The starting design is a 94-residue helical minibinder with no confidently predicted position on its target, the pectinesterase inhibitor 11-like protein of Camellia sinensis.

Target sequence: MARPTLQLLLLALYVLYISGTGESAALANIIKARTMLTTSLATAGSIKANILKLKTLKGLKATDSKVLKDCLGNVEESVDKLSQSVREIKFLGQVKGDKFVFHRGNVQTWTSTALTEINDCEEGLSGKALDRKIKGSVQGQVTNAKKLISNALATINQLAQ

Starting binder sequence: MSREERLREALSRADAAVDNPGSEQADAALRDLEQMIADGELDPLDLLFLQRLAAHHARSLERRIRRRGRADSPRYARRRRILTELMRIVRRAQ

Computed backbone of the complex, before any changes:
């Protein structure tokens, strides 16, 4: 019970320490972007799991199965690209100059691709042929992932050395 | 605006164009990006980044078309058109 106050104190001391430098502000922004990427990745992973479950439903129409298969492909690509971005963003805190620009470019490109893939899935789910219960099960998650990835990309585009 | 701020703005416009192809927003983003480049707001390294961004998206799109057999999709056609225009804008500036 008393342990939360020590954790809060340690966090506060860390924040005060990093707030005192310009290098510290750049690192804080990288940590923020990494956190947003990991949240986005977890959400995309949950969508993947939900689609896999939906594909096992009895009585699934062939047209609905096709829509889910296409969206699964989009989400799998998004997960792959977000995973690459999460691994790559670590290097931004360790490098300067042309190396920083190179690694940021990788993170930007992969996160942008992940967003495009989620958008493609969202658009595919908006088709009028899809069963309403199936659509309702996954559409909100995809729209949420779109928002999360978009926000992460905006933060990444603002990163500076 | 600093060079870094100009690059961030250019990347934002490129992302907007590629993310929602065929929209008025995407078309406006391309026009704004073309104007930035015409005004000399991006140096050669920044143009190489834009070229790299476009090339990565184009390769990803072609890989997906190949895997899914979706060459006739209007969505993919719109994205291919936007990526072609983005690459044209960047190449003309080089």

Every structure and outcome here is computed, and none is confirmed by experiment. Substitutions are always in the binder, and the partners they touch belong to the target.

## Design 1: Asp15

Aspartate 15 to isoleucine changes a helix 1 residue with no reliable contacts yet. Is binding up, down or flat?

Prediction: Up, by a lot. Ile15 rests against target Gln108, Ser112 and Leu153, a patch that probably prefers a hydrophobic side chain to a charge. This becomes the best design so far.

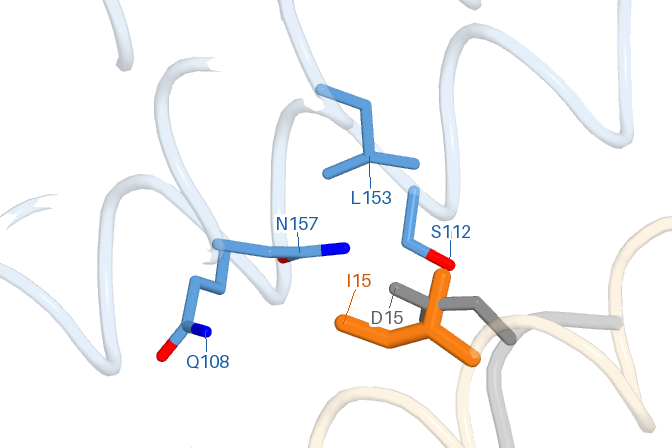
Aspartate 15 (gray) to isoleucine (orange), with target Gln108, Ser112, Leu153 and Asn157 in blue. In every panel, a dashed line is a polar contact in that particular model; the text counts only contacts that most of the models share.

## Design 2: Leu53

Leu53, in helix 3, lies against target Thr109. How does leucine 53 to phenylalanine compare with the best design so far?

Prediction: It matches closely, and leucine stays. The ring also reaches target Ser112, but binder Ile15 loses Gln108 and Ser112, which may cancel any benefit.

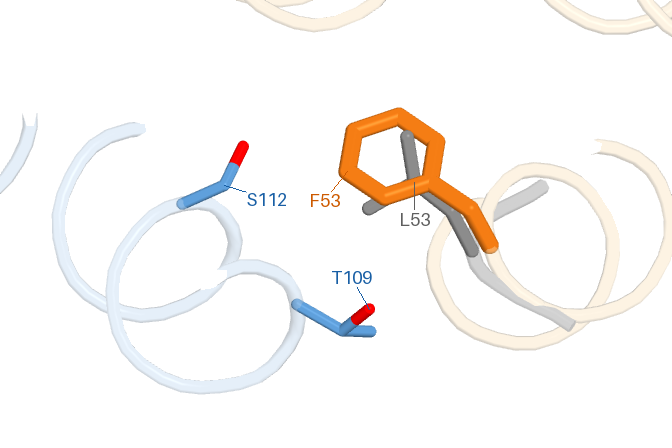
Leucine 53 to phenylalanine, with target Thr109 and Ser112.

## Design 3: His57

His57, in helix 3, hydrogen-bonds to target Ser112 and nestles against it and Thr113. Is histidine 57 to glutamine an improvement?

Prediction: No, a large step backward. Glutamine hydrogen-bonds to both residues but loses the packing, suggesting that the ring's fit matters.

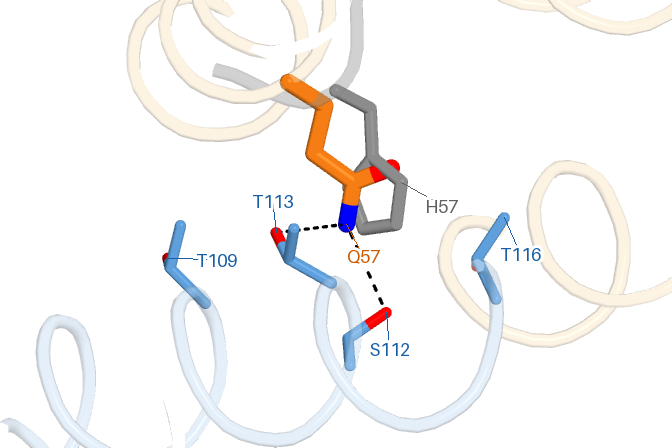
Histidine 57 to glutamine, with target Ser112 and Thr113.

## Design 4: Arg79

Arg79, in helix 4, leans on target Thr116 and forms salt bridges with Glu117 and Asp120. After arginine 79 to leucine, is binding up, down or flat?

Prediction: Sharply down, with no reliable placement of the binder. A short, uncharged side chain presumably cannot satisfy this acidic patch.

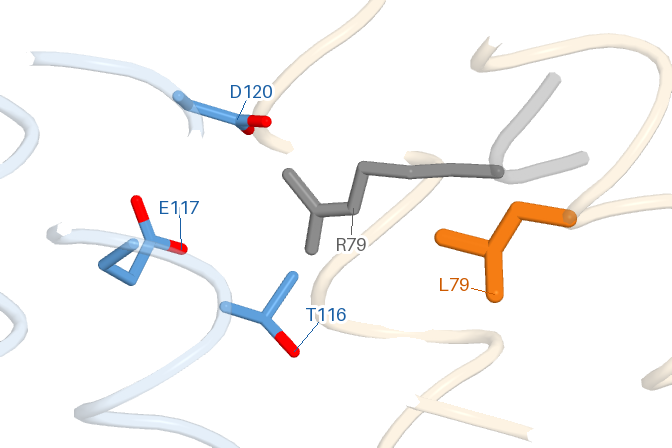
Arginine 79 to leucine, with target Thr116, Glu117 and Asp120.

## Design 5: Arg63 and Arg78

Arg63, in helix 3, pairs with target Glu77 near the like-charged Lys81, while Arg78, in helix 4, pairs with target Glu123. How does combining arginine 63 to glutamine with arginine 78 to lysine compare?

Prediction: It falls short. Neither new residue holds a steady contact, and some packing elsewhere disappears. The lost salt bridges may be responsible, though neither substitution can be blamed alone.

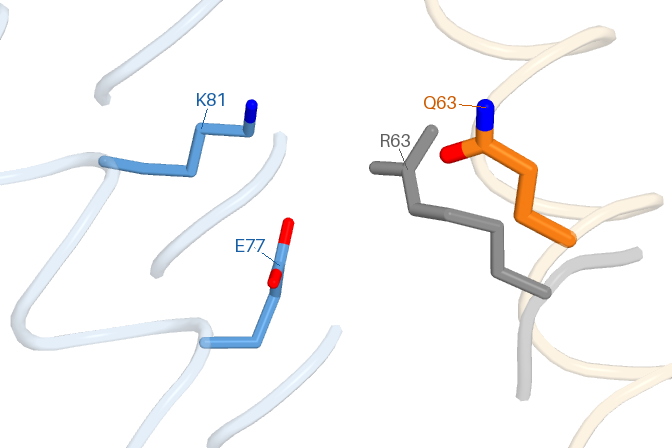
Arginine 63 to glutamine, with target Glu77 and Lys81.

## Design 6: Arg8

Arg8, in helix 1, touches target Gln158 and Arg104, despite sharing the latter's charge. Is arginine 8 to phenylalanine an improvement?

Prediction: No, it is far worse, and the binder's position becomes uncertain. This polar spot may suit a flexible, polar side chain better than a rigid hydrophobic ring.

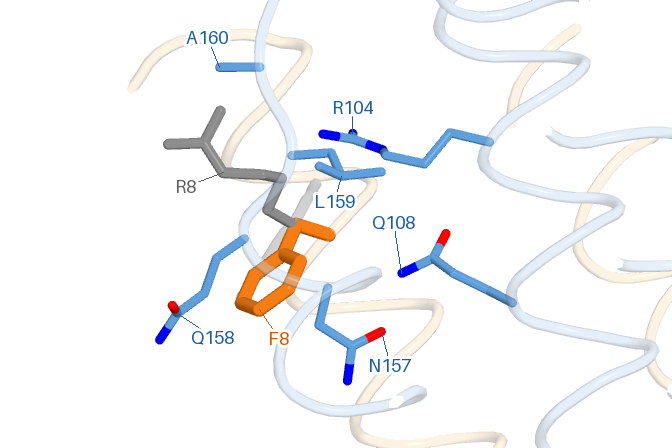
Arginine 8 to phenylalanine, with target Arg104, Asn157 and Gln158.

## Design 7: Tyr76

Tyr76, in helix 4, only grazes target Asp120. Does tyrosine 76 to histidine send binding up or down, or leave it flat?

Prediction: Down. Histidine grazes the same residue, so the contacts do not explain the loss.

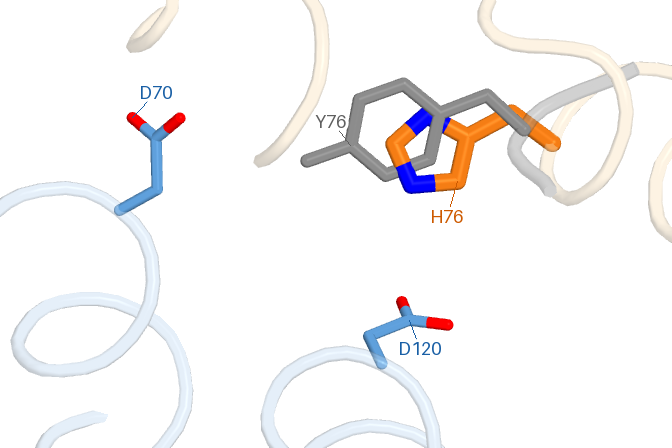
Tyrosine 76 to histidine, with target Asp70 and Asp120.

## Design 8: His57

Histidine 57 to tyrosine enlarges the ring that meets target Ser112 and Thr113. How does it compare with the best design so far?

Prediction: It falls far short, with no dependable arrangement of the complex. Tyrosine may be too long to reproduce histidine's packing and hydrogen bond.

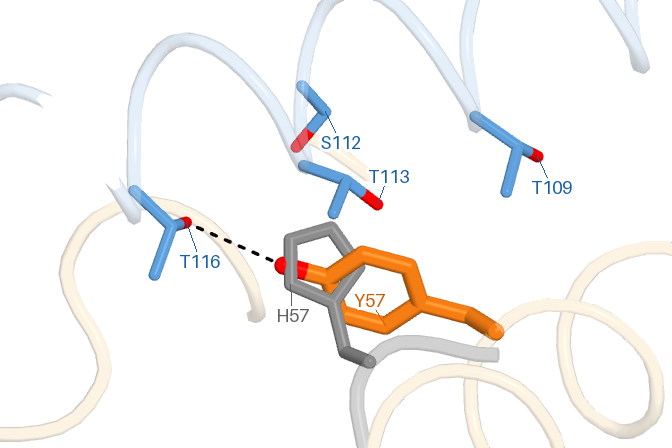
Histidine 57 to tyrosine, with target Thr109, Ser112, Thr113 and Thr116.

## Design 9: Arg78

Arginine 78 to glycine replaces the side chain paired with target Glu123. Is this an improvement?

Prediction: No, a large setback. Glycine has no steady partner, although contacts shift elsewhere. Besides losing the salt bridge, it may loosen helix 4, which could explain why the design carrying lysine here suffers less.

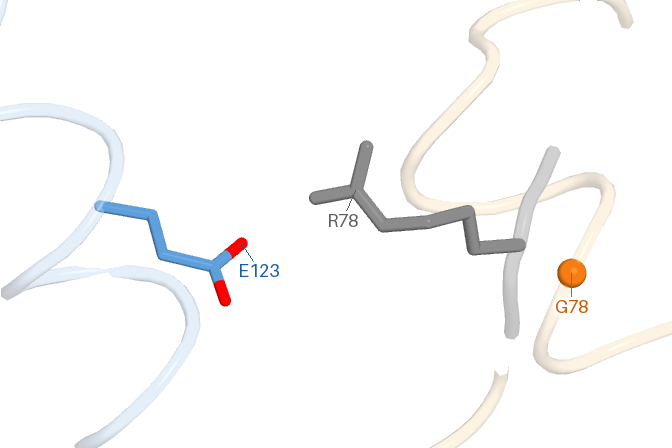
Arginine 78 to glycine, with target Glu123.

## Design 10: Ile15 and Arg52

Ile15 touches target Gln108, Ser112 and Leu153. Arg52, in helix 3, lies against target Phe102 and hydrogen-bonds to Asn106. With isoleucine 15 to serine and arginine 52 to alanine, is binding up, down or flat?

Prediction: Far down, and the binder has no settled position. Both smaller side chains probably give up packing, but this design cannot separate their effects.

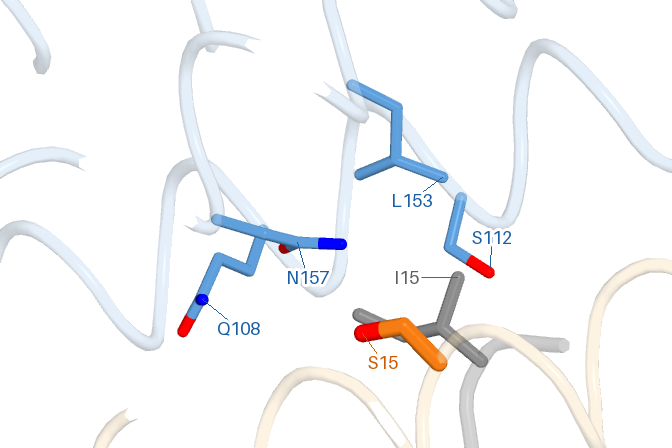
Isoleucine 15 to serine, with target Gln108, Ser112 and Leu153.

## Design 11: Ile15

Isoleucine 15 to valine puts one carbon fewer against target Gln108, Ser112 and Leu153. How does it compare?

Prediction: It falls short of the best design so far. Valine keeps only Leu153, suggesting that reach matters as well as hydrophobicity.

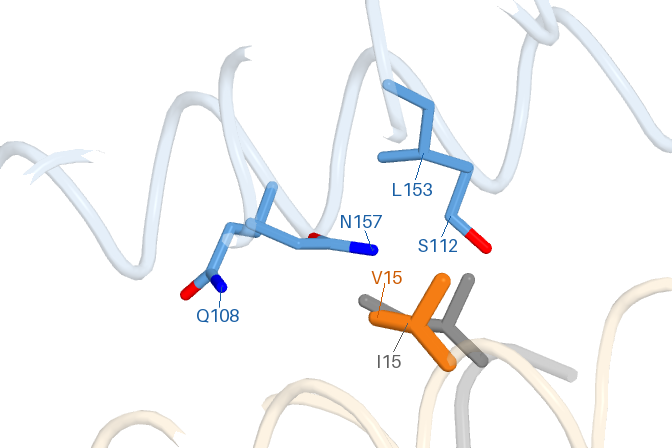
Isoleucine 15 to valine, with target Gln108, Ser112 and Leu153.

## Design 12: Arg68

Arg68, in helix 3, rests on target Asp70 and forms a salt bridge with it. Is arginine 68 to threonine an improvement?

Prediction: Yes, and it is carried forward. Thr68 still touches Asp70 and adds a backbone hydrogen bond with target Lys66. Binder Arg64 leaves target Gly73 for Thr116, Glu117 and Asp120, and these gains plausibly outweigh the lost salt bridge.

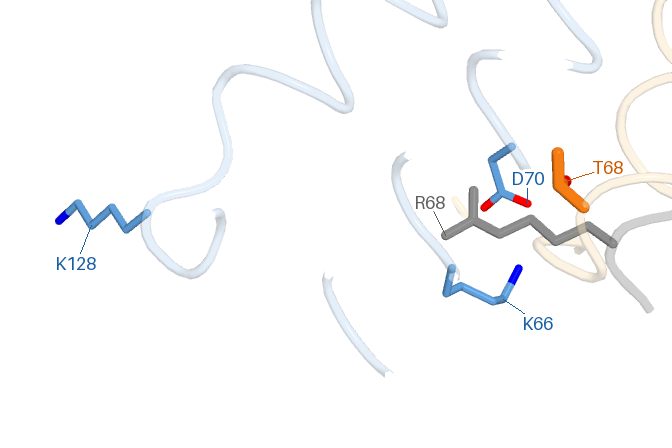
Arginine 68 to threonine, with target Lys66, Asp70 and Lys128.

## Design 13: His57

With binder Thr68 in place, His57 still meets target Ser112 and Thr113. Is binding up, down or flat after histidine 57 to tyrosine in this setting?

Prediction: Steeply down, again without a trustworthy placement. The change at position 68 apparently does nothing to accommodate the larger ring.

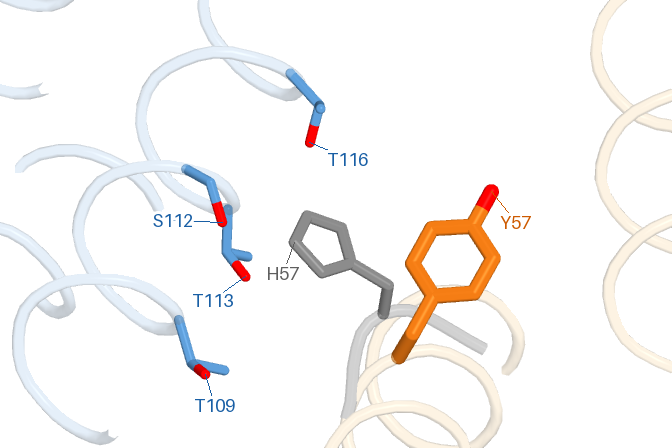
Histidine 57 to tyrosine, laid onto the earlier design's pose, with target Ser112 and Thr113.

## Design 14: Glu4 and Ser12

In helix 1, Glu4 forms a salt bridge with target Arg104, and Ser12 brushes target Asn157. How does glutamate 4 to alanine, together with serine 12 to alanine, compare?

Prediction: It outperforms the best design so far, and both substitutions are kept. Ala4 has no steady partner, while Ala12 settles against Asn157. Packing elsewhere is gained at target Asp98, Thr116 and Ala160, and some is lost at Val101, Arg104 and Gln108. A better fit or alanine's preference for helices may help, but neither substitution is tested alone.

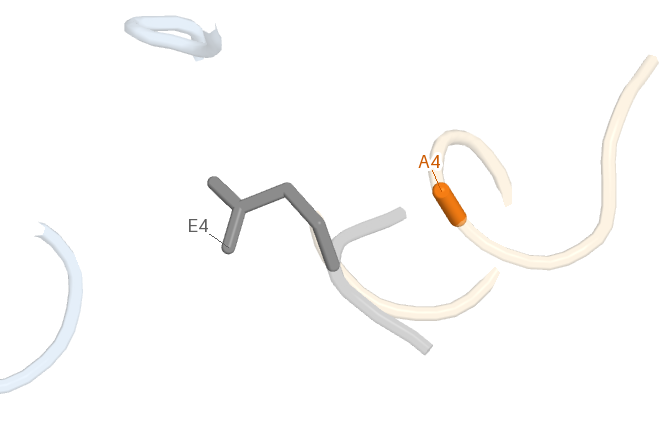
Glutamate 4 to alanine, with the old binder laid onto the new pose and no target residue near enough to draw.

## Design 15: Arg52

Arg52 still lies against target Phe102 and hydrogen-bonds to Asn106. Is arginine 52 to alanine, by itself, an improvement?

Prediction: No, a major step backward. Alanine holds neither partner, and the packing just gained at target Asp98, Thr116 and Ala160 disappears. Arginine's long stem and polar tip likely anchor this region.

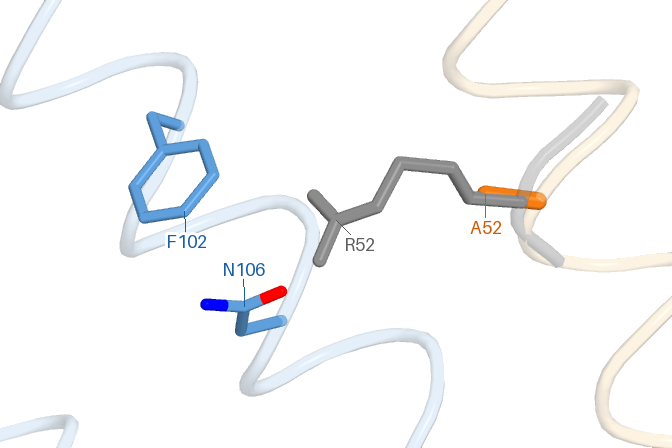
Arginine 52 to alanine, with target Phe102 and Asn106.

## Design 16: Ile15 and Arg67

Ile15 now rests on target Gln108. Arg67, in helix 3, touches target Gly73 and pairs with Glu117. After isoleucine 15 to threonine and arginine 67 to histidine, is binding up, down or flat?

Prediction: Down. Thr15 only skims target Ser112 and Leu153, as His67 does Lys69 and Asp70. Reduced packing, the missing salt bridge or both could be the cause.

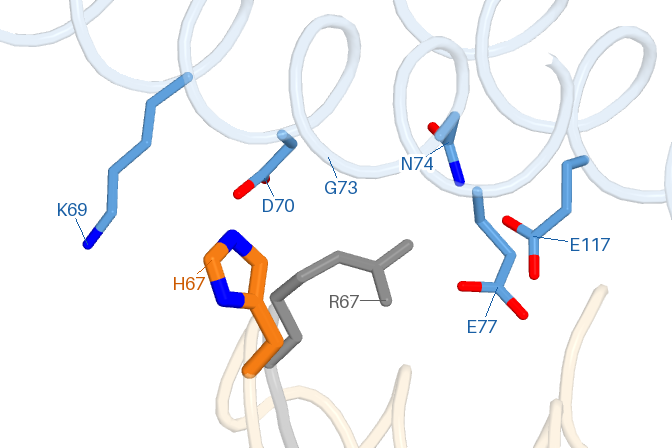
Arginine 67 to histidine, with target Lys69, Asp70, Gly73 and Glu117.

## Design 17: Thr68

Thr68 touches target Asp70 and makes a backbone hydrogen bond with Lys66. How does threonine 68 to glutamine compare?

Prediction: It is on par, so threonine stays. Glutamine preserves the same contacts, which suggests that they do not depend on threonine's shape.

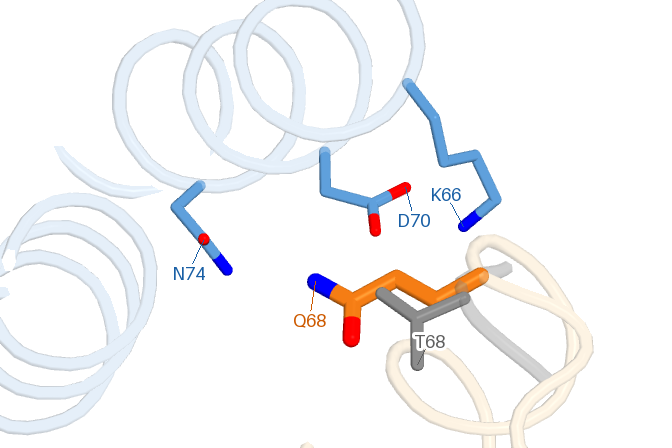
Threonine 68 to glutamine, with target Lys66, Asp70 and Asn74.

## What the target wants

The best overall is design 14, predicted to bind far better than the start and in a well-defined position. It carries glutamate 4 to alanine, serine 12 to alanine, aspartate 15 to isoleucine and arginine 68 to threonine.

Final binder sequence: MSRAERLREALARAIAAVDNPGSEQADAALRDLEQMIADGELDPLDLLFLQRLAAHHARSLERRIRRTGRADSPRYARRRRILTELMRIVRRAQ

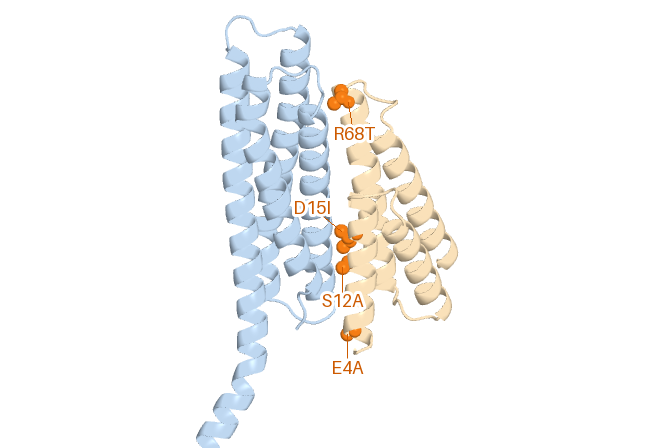
The final complex, with the target pale blue, the binder pale orange and side chains that differ from the start as orange spheres.

In binder helix 1, the predictions favor a hydrophobic side chain with isoleucine's reach at position 15, near target Gln108. They also favor arginine at 8 and, as a pair, alanines at 4 and 12.

In helix 3, they favor Arg52 against target Phe102 and Asn106, and the compact, hydrogen-bonding ring of His57 against Ser112 and Thr113. Position 53 accepts leucine or phenylalanine, and position 68 suits neutral, polar threonine or glutamine.

The target's acidic Glu117, Asp120 and Glu123 are met by binder Arg64, Arg67, Arg75 and Arg79, of which only Arg79 is tested alone. Binder Tyr76, which ends up hydrogen-bonded to Asp120, is also worth keeping, as is Arg78, although it has no steady contact in the final complex.

The predictions argue against aspartate or smaller side chains at binder position 15, glutamine or tyrosine at 57, phenylalanine at 8 and histidine at 76, and against trading the arginines at 52, 78 or 79 for short, uncharged residues.